Interviewer: The starting design is a nanobody aimed at the IIB component of a cellobiose PTS family porter from Anaerococcus.

Target: MKNVMLICNAGMSSSVMAKKTTKFLQEKGEDIQVDATTVASADKVFTSDKYDLILVSPQIRMKFDEFSKKAEKNNKKLAQVPFNAYAPIPSGVEAMAKIVLENI

Starting binder: QVQLQESGGGLVQAGGSLRLSCTTSGFTFLRAIDSWFRQAPGEEREFVGAIRDDGGWEDYADSVKGRFTISRDNAKNTFYLQMNSLKTEDTAVYYCARFSIGVDRGDSFVWGQGTQVTVSS

Structure prediction before any mutation:
């Protein structure tokens, strides 16, 4: 199983998107789990051995350069999520799943 | 009660321009992303573009980059979609939407009712 962490500002929408994206990926036969956490907990994500890909939500796009340095230091894969992949509609879930598959 | 209302849709000739407005009311938020989506007949609703409430970033679908621009007027609680160099492929119902994060860390995604844009050749 591969693990993906979505770093976001806060809120229920990120957990909902993570769950929907996990369901979509697993229905397509991919053994991938997507979870969500906040910027406040981000350092633990980068130093953990658990995560195969880290995603940066559109609300915290300004943190991407900082997180790129952390990802390089910790040999982690990082991708920026565009807002269209964050919309809670079927096309948003499909777009987020595509980003996961392209970057993991 | 939160509301979004689009206006400014209509019929326009290919190569022409049109500006859509989305008037917002009843929102209380720490952060918001204001966006436009569109849906052509028989198609899934698709992303057009988005801007953060402070203007700090914006993003557009590849199909509209360079032709469409989102702007906002916070004093009027309104954001806009300026559409230039319109093509028949831009014919769709256009929806504005707001994603917002409340003071209690709750969030919401709210849609407008939609406005028809028809681009004739």
């Amino acid at each position: 199983m591969k693990n993906v962490m979505l770093i976001c500002n806060a809120g229920m929408s990120s957990s909902v998107m993570a769950k929907k994206t996990t369901k979509f990926l697993q229905e397509k036969g991919e053994d991938i789990q997507v979870d969500a956490t906040t910027v406040a907990s981000a350092d633990k994500v980068f130093t953990s051995d658990k995560y195969d890909l880290i995603l940066v939500s559109p609300q915290i796009r300004m943190k991407f350069d900082e997180f790129s340095k952390k990802a390089e230091k910790n040999n982690k894969k990082l991708a920026q999520v565009p807002f269209n992949a964050y919309a809670p509609i079927p096309s948003g879930v499909e777009a987020m799943a595509k980003i996961v598959l392209e970057n993991i | 009660q939160v509301q979004l209302q689009e206006s400014g849709g209509g019929l326009v000739q290919a190569g022409g321009s049109l500006r859509l407005s989305c008037t917002t009311s009843g929102f209380t938020f720490l952060r918001a992303i204001d966006s436009w989506f569109r849906q052509a007949p028989g198609e899934e609703r698709e992303f057009v573009g988005a801007i953060r409430d402070d203007g700090g970033w914006e993003d557009y679908a590849d199909s509209v980059k360079g032709r469409f621009t989102i702007s906002r007027d916070n004093a009027k609680n309104t954001f806009y979609l300026q559409m230039n160099s319109l093509k028949t492929e831009d014919t769709a119902v256009y929806y504005c939407a707001r994603f917002s994060i409340g003071v209690d860390r709750g969030d919401s995604f709210v849609w407008g009712q939609g406005t028809q844009v028809t681009v004739s050749s």

How does it sit?

Designer: It has no reliable predicted placement on the target. All structures and binding outcomes here are computed rather than measured. Residues are numbered sequentially along each chain, not by an antibody scheme.

Interviewer: How would binding shift if the binder took on Ser35Asp + Phe99Leu?

Designer: It would likely weaken. The variant adds a negative charge in CDR1 and removes an aromatic ring in CDR3. Neither design settles into a clear position, so contacts can't explain the loss.

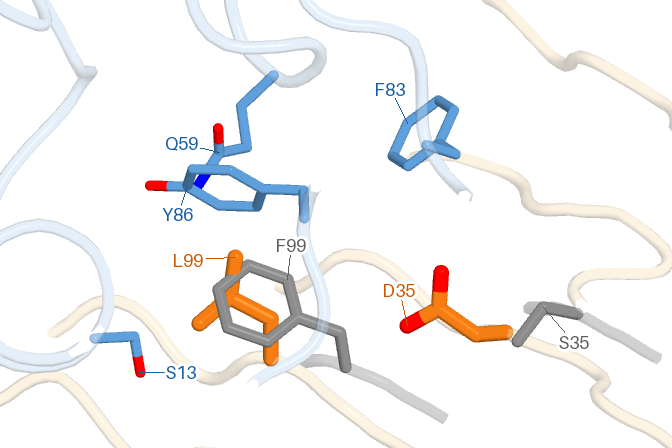
Ser35Asp + Phe99Leu, with old side chains in gray, new ones in orange, and target Ser13, Gln59, Phe83 and Tyr86 in blue. These views use one predicted model apiece and draw its polar contacts as dashes; the description keeps to bonds found in a majority of the models.

Interviewer: Does Ala50Tyr + Asp107Thr compromise binding relative to the start?

Designer: Yes, the prediction is worse. CDR2 gains bulk and CDR3 loses a negative charge, but the placement remains uncertain and neither change can be singled out.

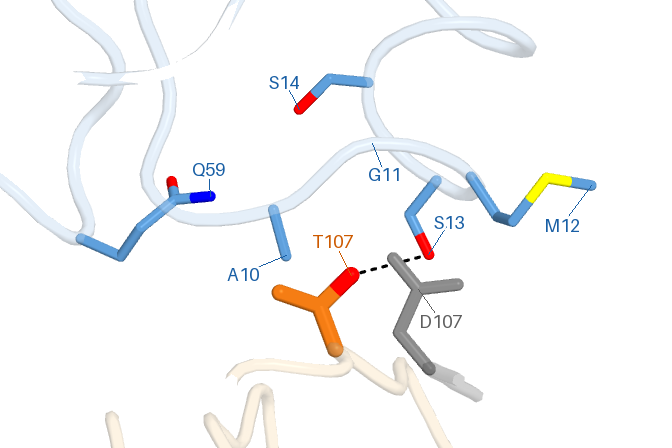
Asp107Thr beside target Gly11, Met12, Ser13 and Gln59.

Interviewer: Does Trp57Thr + Phe109Arg weaken the interaction?

Designer: Yes, it is expected to. Aromatic residues in CDR2 and CDR3 give way to a small polar one and a charged one, again without dependable contacts to interpret. The start remains the working design.

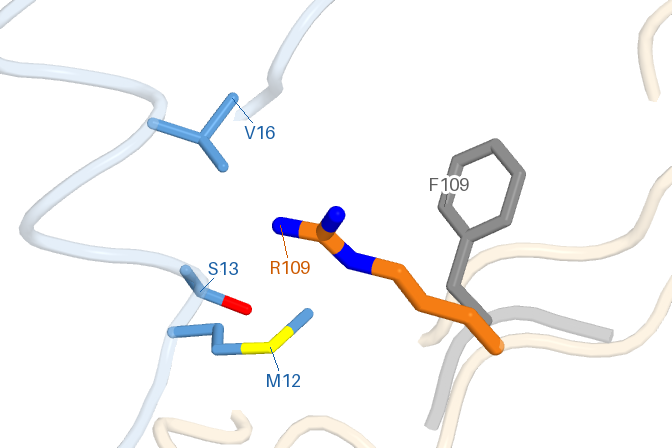
Phe109Arg near target Met12, Ser13 and Val16, with the old binder laid onto the new pose.

Interviewer: Ile101Tyr: good idea or bad idea for binding?

Designer: Good idea, since predicted affinity rises sharply. The binder now has a defined position, with Tyr101 in CDR3 resting against target Gln59. A flat ring plausibly covers glutamine's side chain better than branched isoleucine does. This becomes the working design.

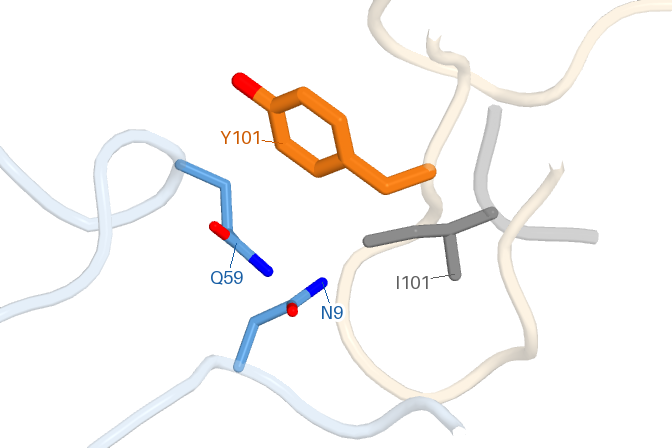
Ile101Tyr with target Asn9 and Gln59.

Interviewer: Is binding enhanced by Trp57Phe + Val103Thr?

Designer: No, it is predicted to be essentially unaltered. The smaller ring at binder position 57 keeps target Arg61 but loses target Phe83. In CDR3, Val103 only grazes target Asn9 and Ala10, and threonine grazes just the latter. Binder Ile33 picks up target Gln59 while binder Phe37 leaves target Phe83, so gains and losses may offset. Neither change is kept.

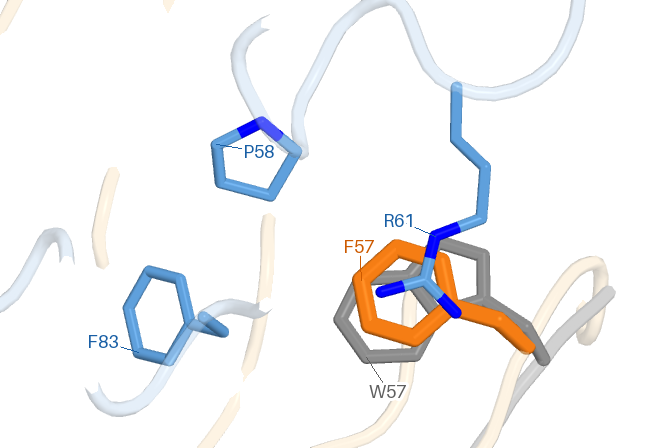
Trp57Phe with target Pro58, Arg61 and Phe83.

Interviewer: Would you classify binding with Leu30Ser + Arg52Tyr as increased, decreased or unchanged?

Designer: Increased, in the predictions. In CDR2, Arg52 merely brushes target Met62, whereas tyrosine lies against target Pro58, Arg61 and Phe83 and hydrogen-bonds to the backbone of that phenylalanine. A ring suits those surfaces, and removing a positive charge near target Arg61 may help. Position 30 in CDR1 makes no lasting contact either way, so tyrosine is the likelier contributor, though the pair doesn't prove it. Both changes join Tyr101 in the working design.

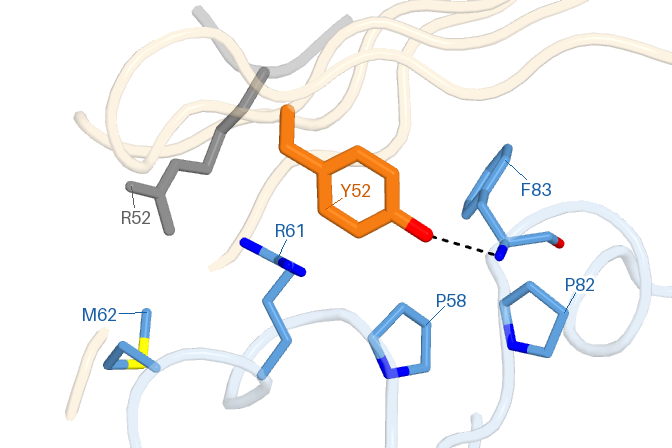
Arg52Tyr among target Pro58, Arg61, Met62 and Phe83.

Interviewer: How would binding shift with Tyr101Phe?

Designer: It would probably not shift. Phenylalanine meets target Gln59 as tyrosine does, which suggests that the ring matters and the hydroxyl adds little. The working design keeps tyrosine.

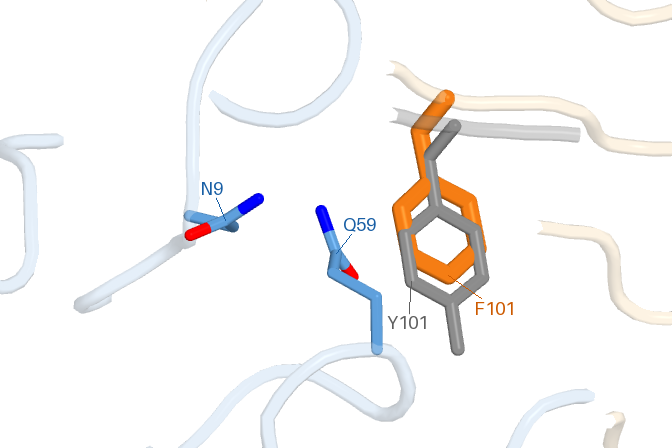
Tyr101Phe with target Asn9 and Gln59.

Interviewer: Does Val103Leu compromise binding relative to the working design?

Designer: No, it is predicted to match it. Valine has no persistent contact in this design, and the longer leucine only skims target Ala10. The position seems peripheral, and valine stays.

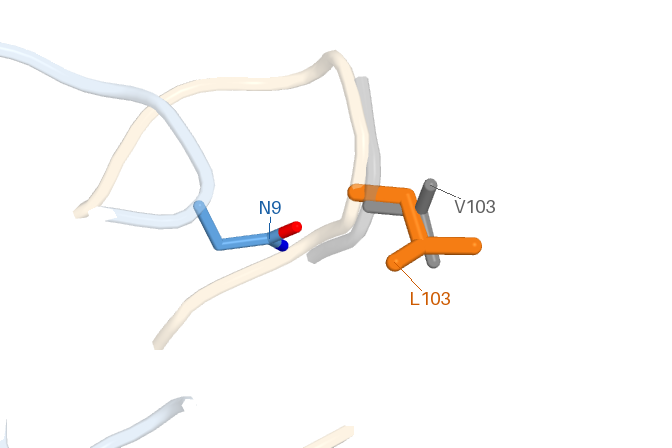
Val103Leu near target Asn9.

Interviewer: Does Trp57Tyr + Tyr101Asn weaken the interaction?

Designer: Yes, the modelled interaction is much weaker. Binder position 57 still lies against target Arg61, but Asn101 hardly reaches target Gln59. Binder Asp107 also loses its hydrogen bond to target Ser13, although binder Ile33 gains contact with target Gln59. The missing ring at 101 is my main suspect, but the change at 57 could contribute.

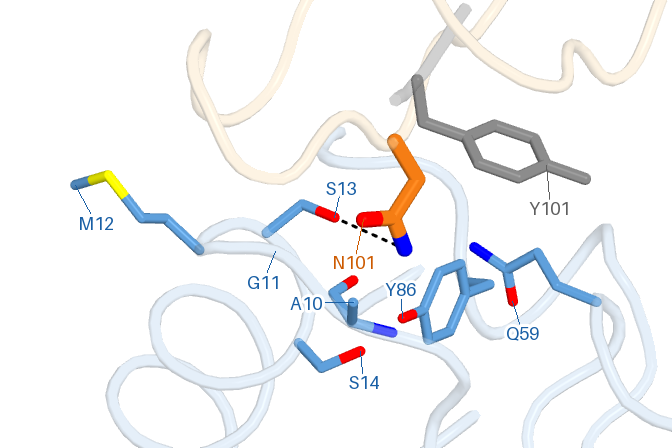
Tyr101Asn near target Gly11, Ser13, Gln59 and Tyr86, with the old binder laid onto the new pose.

Interviewer: And Tyr52Arg + Trp57Ser, good idea or bad?

Designer: Bad idea; predicted binding drops steeply. Restoring arginine gives up tyrosine's packing and its hydrogen bond to the backbone of target Phe83, leaving glancing contact with target Arg61 and Met62. Serine at 57 scarcely reaches target Arg61. That arginine thus loses both CDR2 rings, and their separate costs can't be read from this variant.

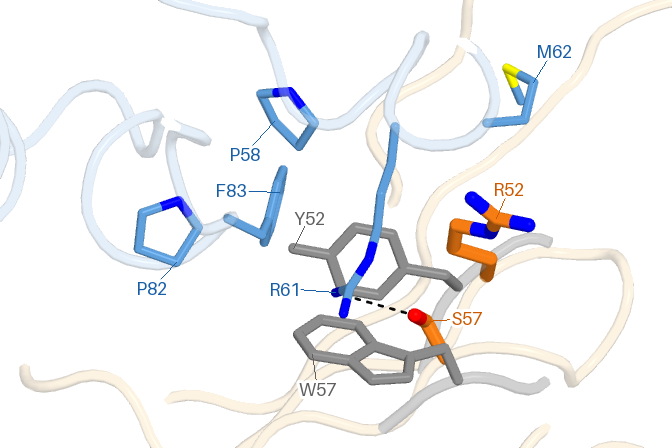
Tyr52Arg + Trp57Ser with target Pro58, Arg61, Met62 and Phe83.

Interviewer: Is binding enhanced by Asp107Lys?

Designer: No, computed binding is greatly diminished. Aspartate sits against target Gly11 and hydrogen-bonds to target Ser13, while lysine holds no stable contact. The backbone hydrogen bond from binder Arg45 to target Ser91 also disappears. This spot, where a target loop meets a helix, seems to suit a short hydrogen-bond acceptor better than a long, positive side chain.

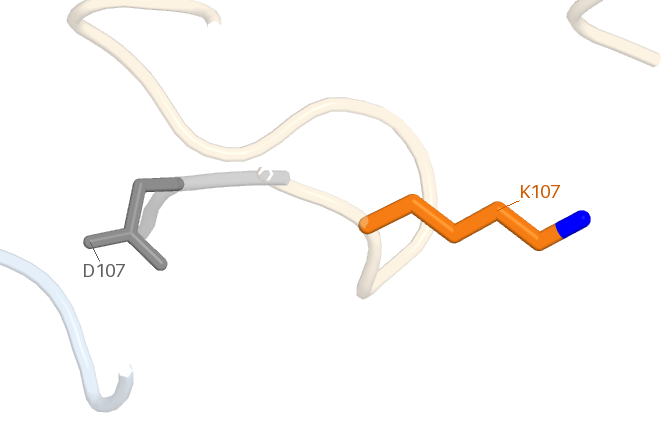
Asp107Lys, with the old binder laid onto the new pose and no target residue close enough to draw.

Interviewer: Classify binding with Phe109Val: increased, decreased or unchanged?

Designer: Decreased, by a wide predicted margin. Phenylalanine covers a nonpolar patch of target Phe83, Ala87 and Pro88, whereas valine just grazes the proline, probably because it is too short. Binder Phe99 trades target Ser13 and Gln59 for Ala87 and Pro88, binder Phe47 gains target Phe83, and binder Arg45 loses its bond to target Ser91. The rearrangement evidently doesn't compensate.

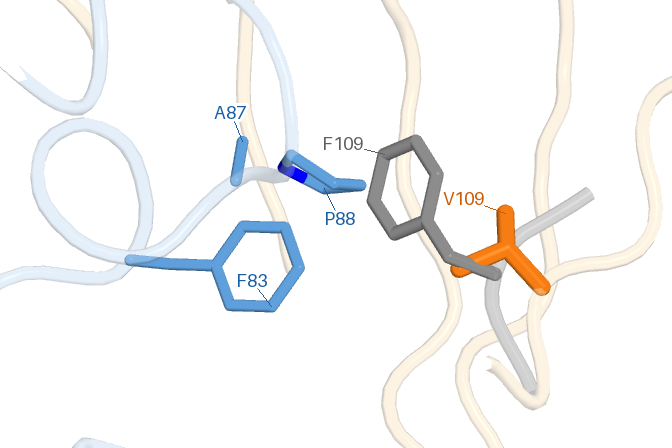
Phe109Val with target Phe83, Ala87 and Pro88.

Interviewer: How would binding shift if the binder took on Phe109Tyr?

Designer: It would likely weaken a great deal. Tyrosine still meets target Phe83, Ala87 and Pro88, and the only contact lost is between the binder's framework Phe37 and target Phe83. That hardly explains so large a drop. Perhaps the hydroxyl is costly to bury or crowds its neighbors.

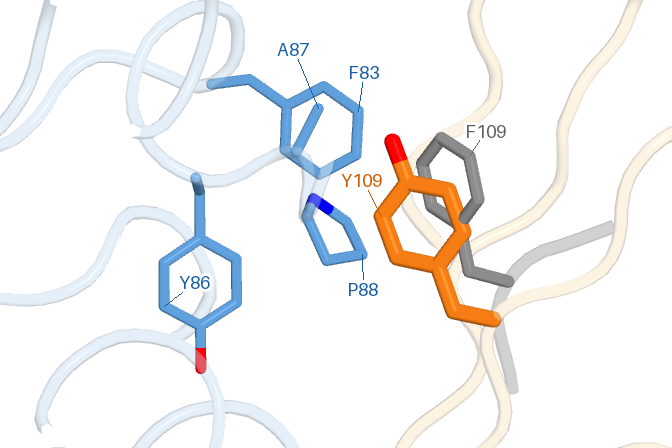
Phe109Tyr with target Phe83, Tyr86, Ala87 and Pro88.

Interviewer: Does Arg31Asn + Asp107Thr compromise binding?

Designer: Yes, severely, according to the prediction. Position 31 in CDR1 loses a faint contact with target Met62. Threonine at 107 leaves target Gly11 but nestles against target Ser13, keeping a hydrogen bond and adding one to its backbone. Binder Ile33 and Tyr101 even gain target Gln59 and Asn9, respectively. These contacts don't account for the result. Losing the negative charge may matter, but the change at 31 can't be excluded.

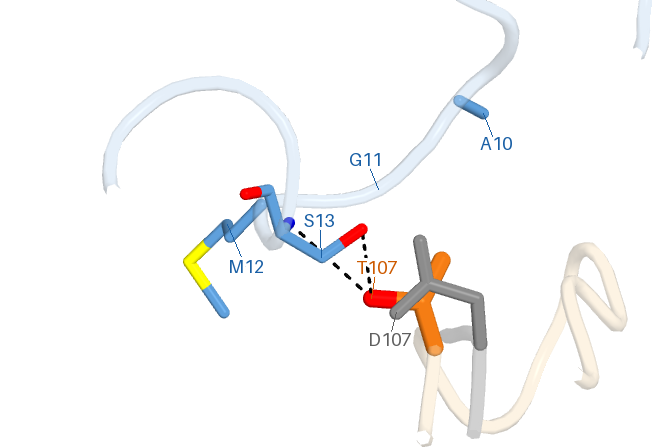
Asp107Thr with target Ala10, Gly11, Met12 and Ser13.

Interviewer: Does Ala50Val + Phe109Gln weaken the interaction?

Designer: Yes, it is predicted to be far weaker, and the binder no longer has a trustworthy placement. Both original residues touch target Phe83, with binder Phe109 also covering target Ala87 and Pro88. Valine may crowd that patch, polar glutamine may suit it poorly, or both.

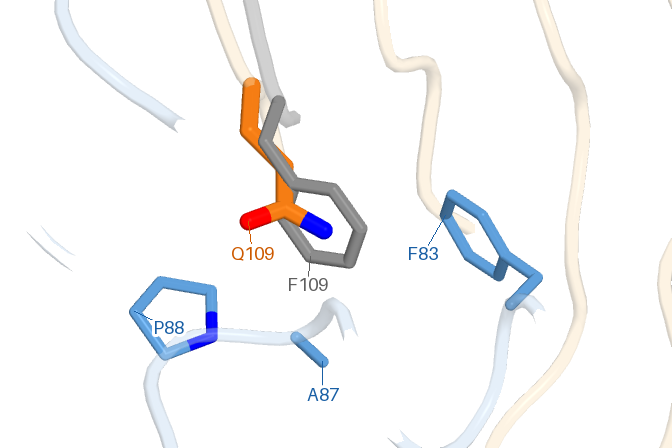
Phe109Gln with target Phe83, Ala87 and Pro88.

Interviewer: Tyr101Gln + Phe109Val: good idea or bad?

Designer: Bad idea; expected binding falls a long way. The variant removes the ring against target Gln59 and the ring against target Phe83, Ala87 and Pro88, and its position becomes uncertain. Phe109Val is already damaging alone, so this says little about glutamine at 101.

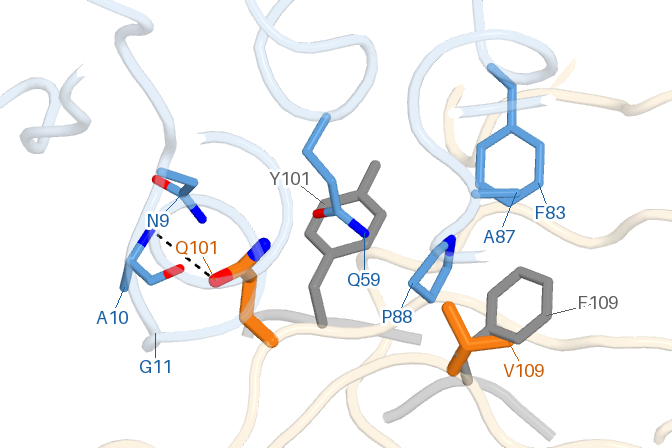
Tyr101Gln + Phe109Val with target Asn9, Gln59, Phe83, Ala87 and Pro88.

Interviewer: Is binding enhanced by Asp107Arg?

Designer: No, it is heavily diminished in the model. Like lysine, arginine loses aspartate's hold on target Gly11 and Ser13 and finds no steady replacement. Length, positive charge or both could be responsible.

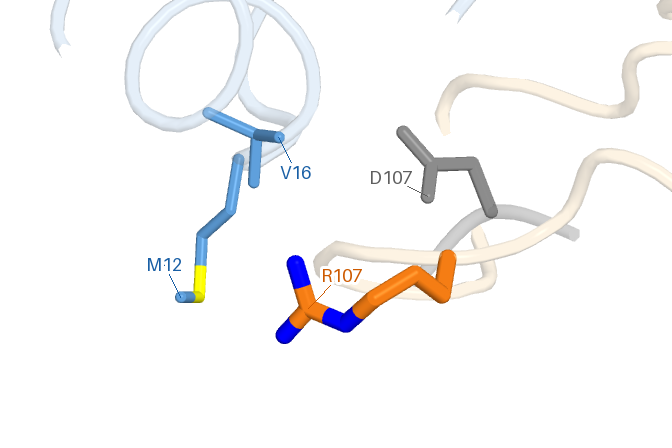
Asp107Arg near target Met12 and Val16, with the old binder laid onto the new pose.

Interviewer: Is binding with Arg31Trp + Phe99Thr increased, decreased or unchanged?

Designer: Decreased, and the predicted loss is large. Tryptophan at 31 gives up a light touch on target Met62. Binder Phe99 spans target Ser13, Gln59, Phe83 and Tyr86; of these, threonine packs only against Phe83 and hydrogen-bonds to Gln59. Target Gln59 also gains binder Ile33 and a backbone hydrogen bond from binder Ser100, and target Phe83 gains binder Phe47, but binder Arg45 loses target Ser91. The new contacts may not replace a broad ring, though neither change is isolated.

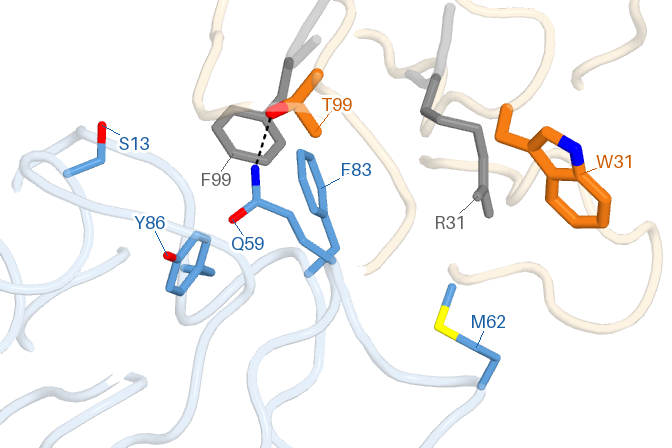
Arg31Trp + Phe99Thr with target Ser13, Gln59, Met62, Phe83 and Tyr86.

Interviewer: Which design comes out best overall?

Designer: The working design carrying Leu30Ser + Arg52Tyr + Ile101Tyr. It is predicted to bind far better than the start, with moderate confidence in the interface.

Final binder: QVQLQESGGGLVQAGGSLRLSCTTSGFTFSRAIDSWFRQAPGEEREFVGAIYDDGGWEDYADSVKGRFTISRDNAKNTFYLQMNSLKTEDTAVYYCARFSYGVDRGDSFVWGQGTQVTVSS

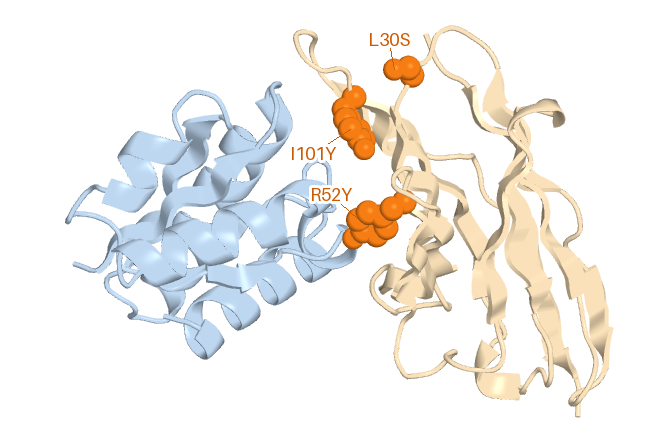
The whole final complex, with the target pale blue, the binder pale orange, and the side chains from Leu30Ser + Arg52Tyr + Ile101Tyr as orange spheres.

Interviewer: What does this target want from a binder?

Designer: The predictions favor close, largely nonpolar packing around target Phe83 and the nearby Ala87, Pro88 and Ile89. Binder Phe99 and Phe109 cover much of this surface, supported by Ile33, Ser35, Ala50 and the framework's Phe37 and Trp111. Position 109 appears especially exacting, since both valine and tyrosine fare far worse.

They also favor a ring at binder position 101 against target Gln59, either tyrosine or phenylalanine, and aspartate at 107 beside target Gly11 and Ser13. Tyrosine at 52, which combines packing with a hydrogen bond to the target backbone, and a ring at 57 against target Arg61 look favorable too. The evidence at 52, 57 and 99 comes only from paired changes.

Binder position 103 tolerates modest substitutions. What the predictions discourage is a long, positive side chain at 107, an added hydroxyl at 109, and trading the interface rings for small or polar residues, even when new hydrogen bonds appear.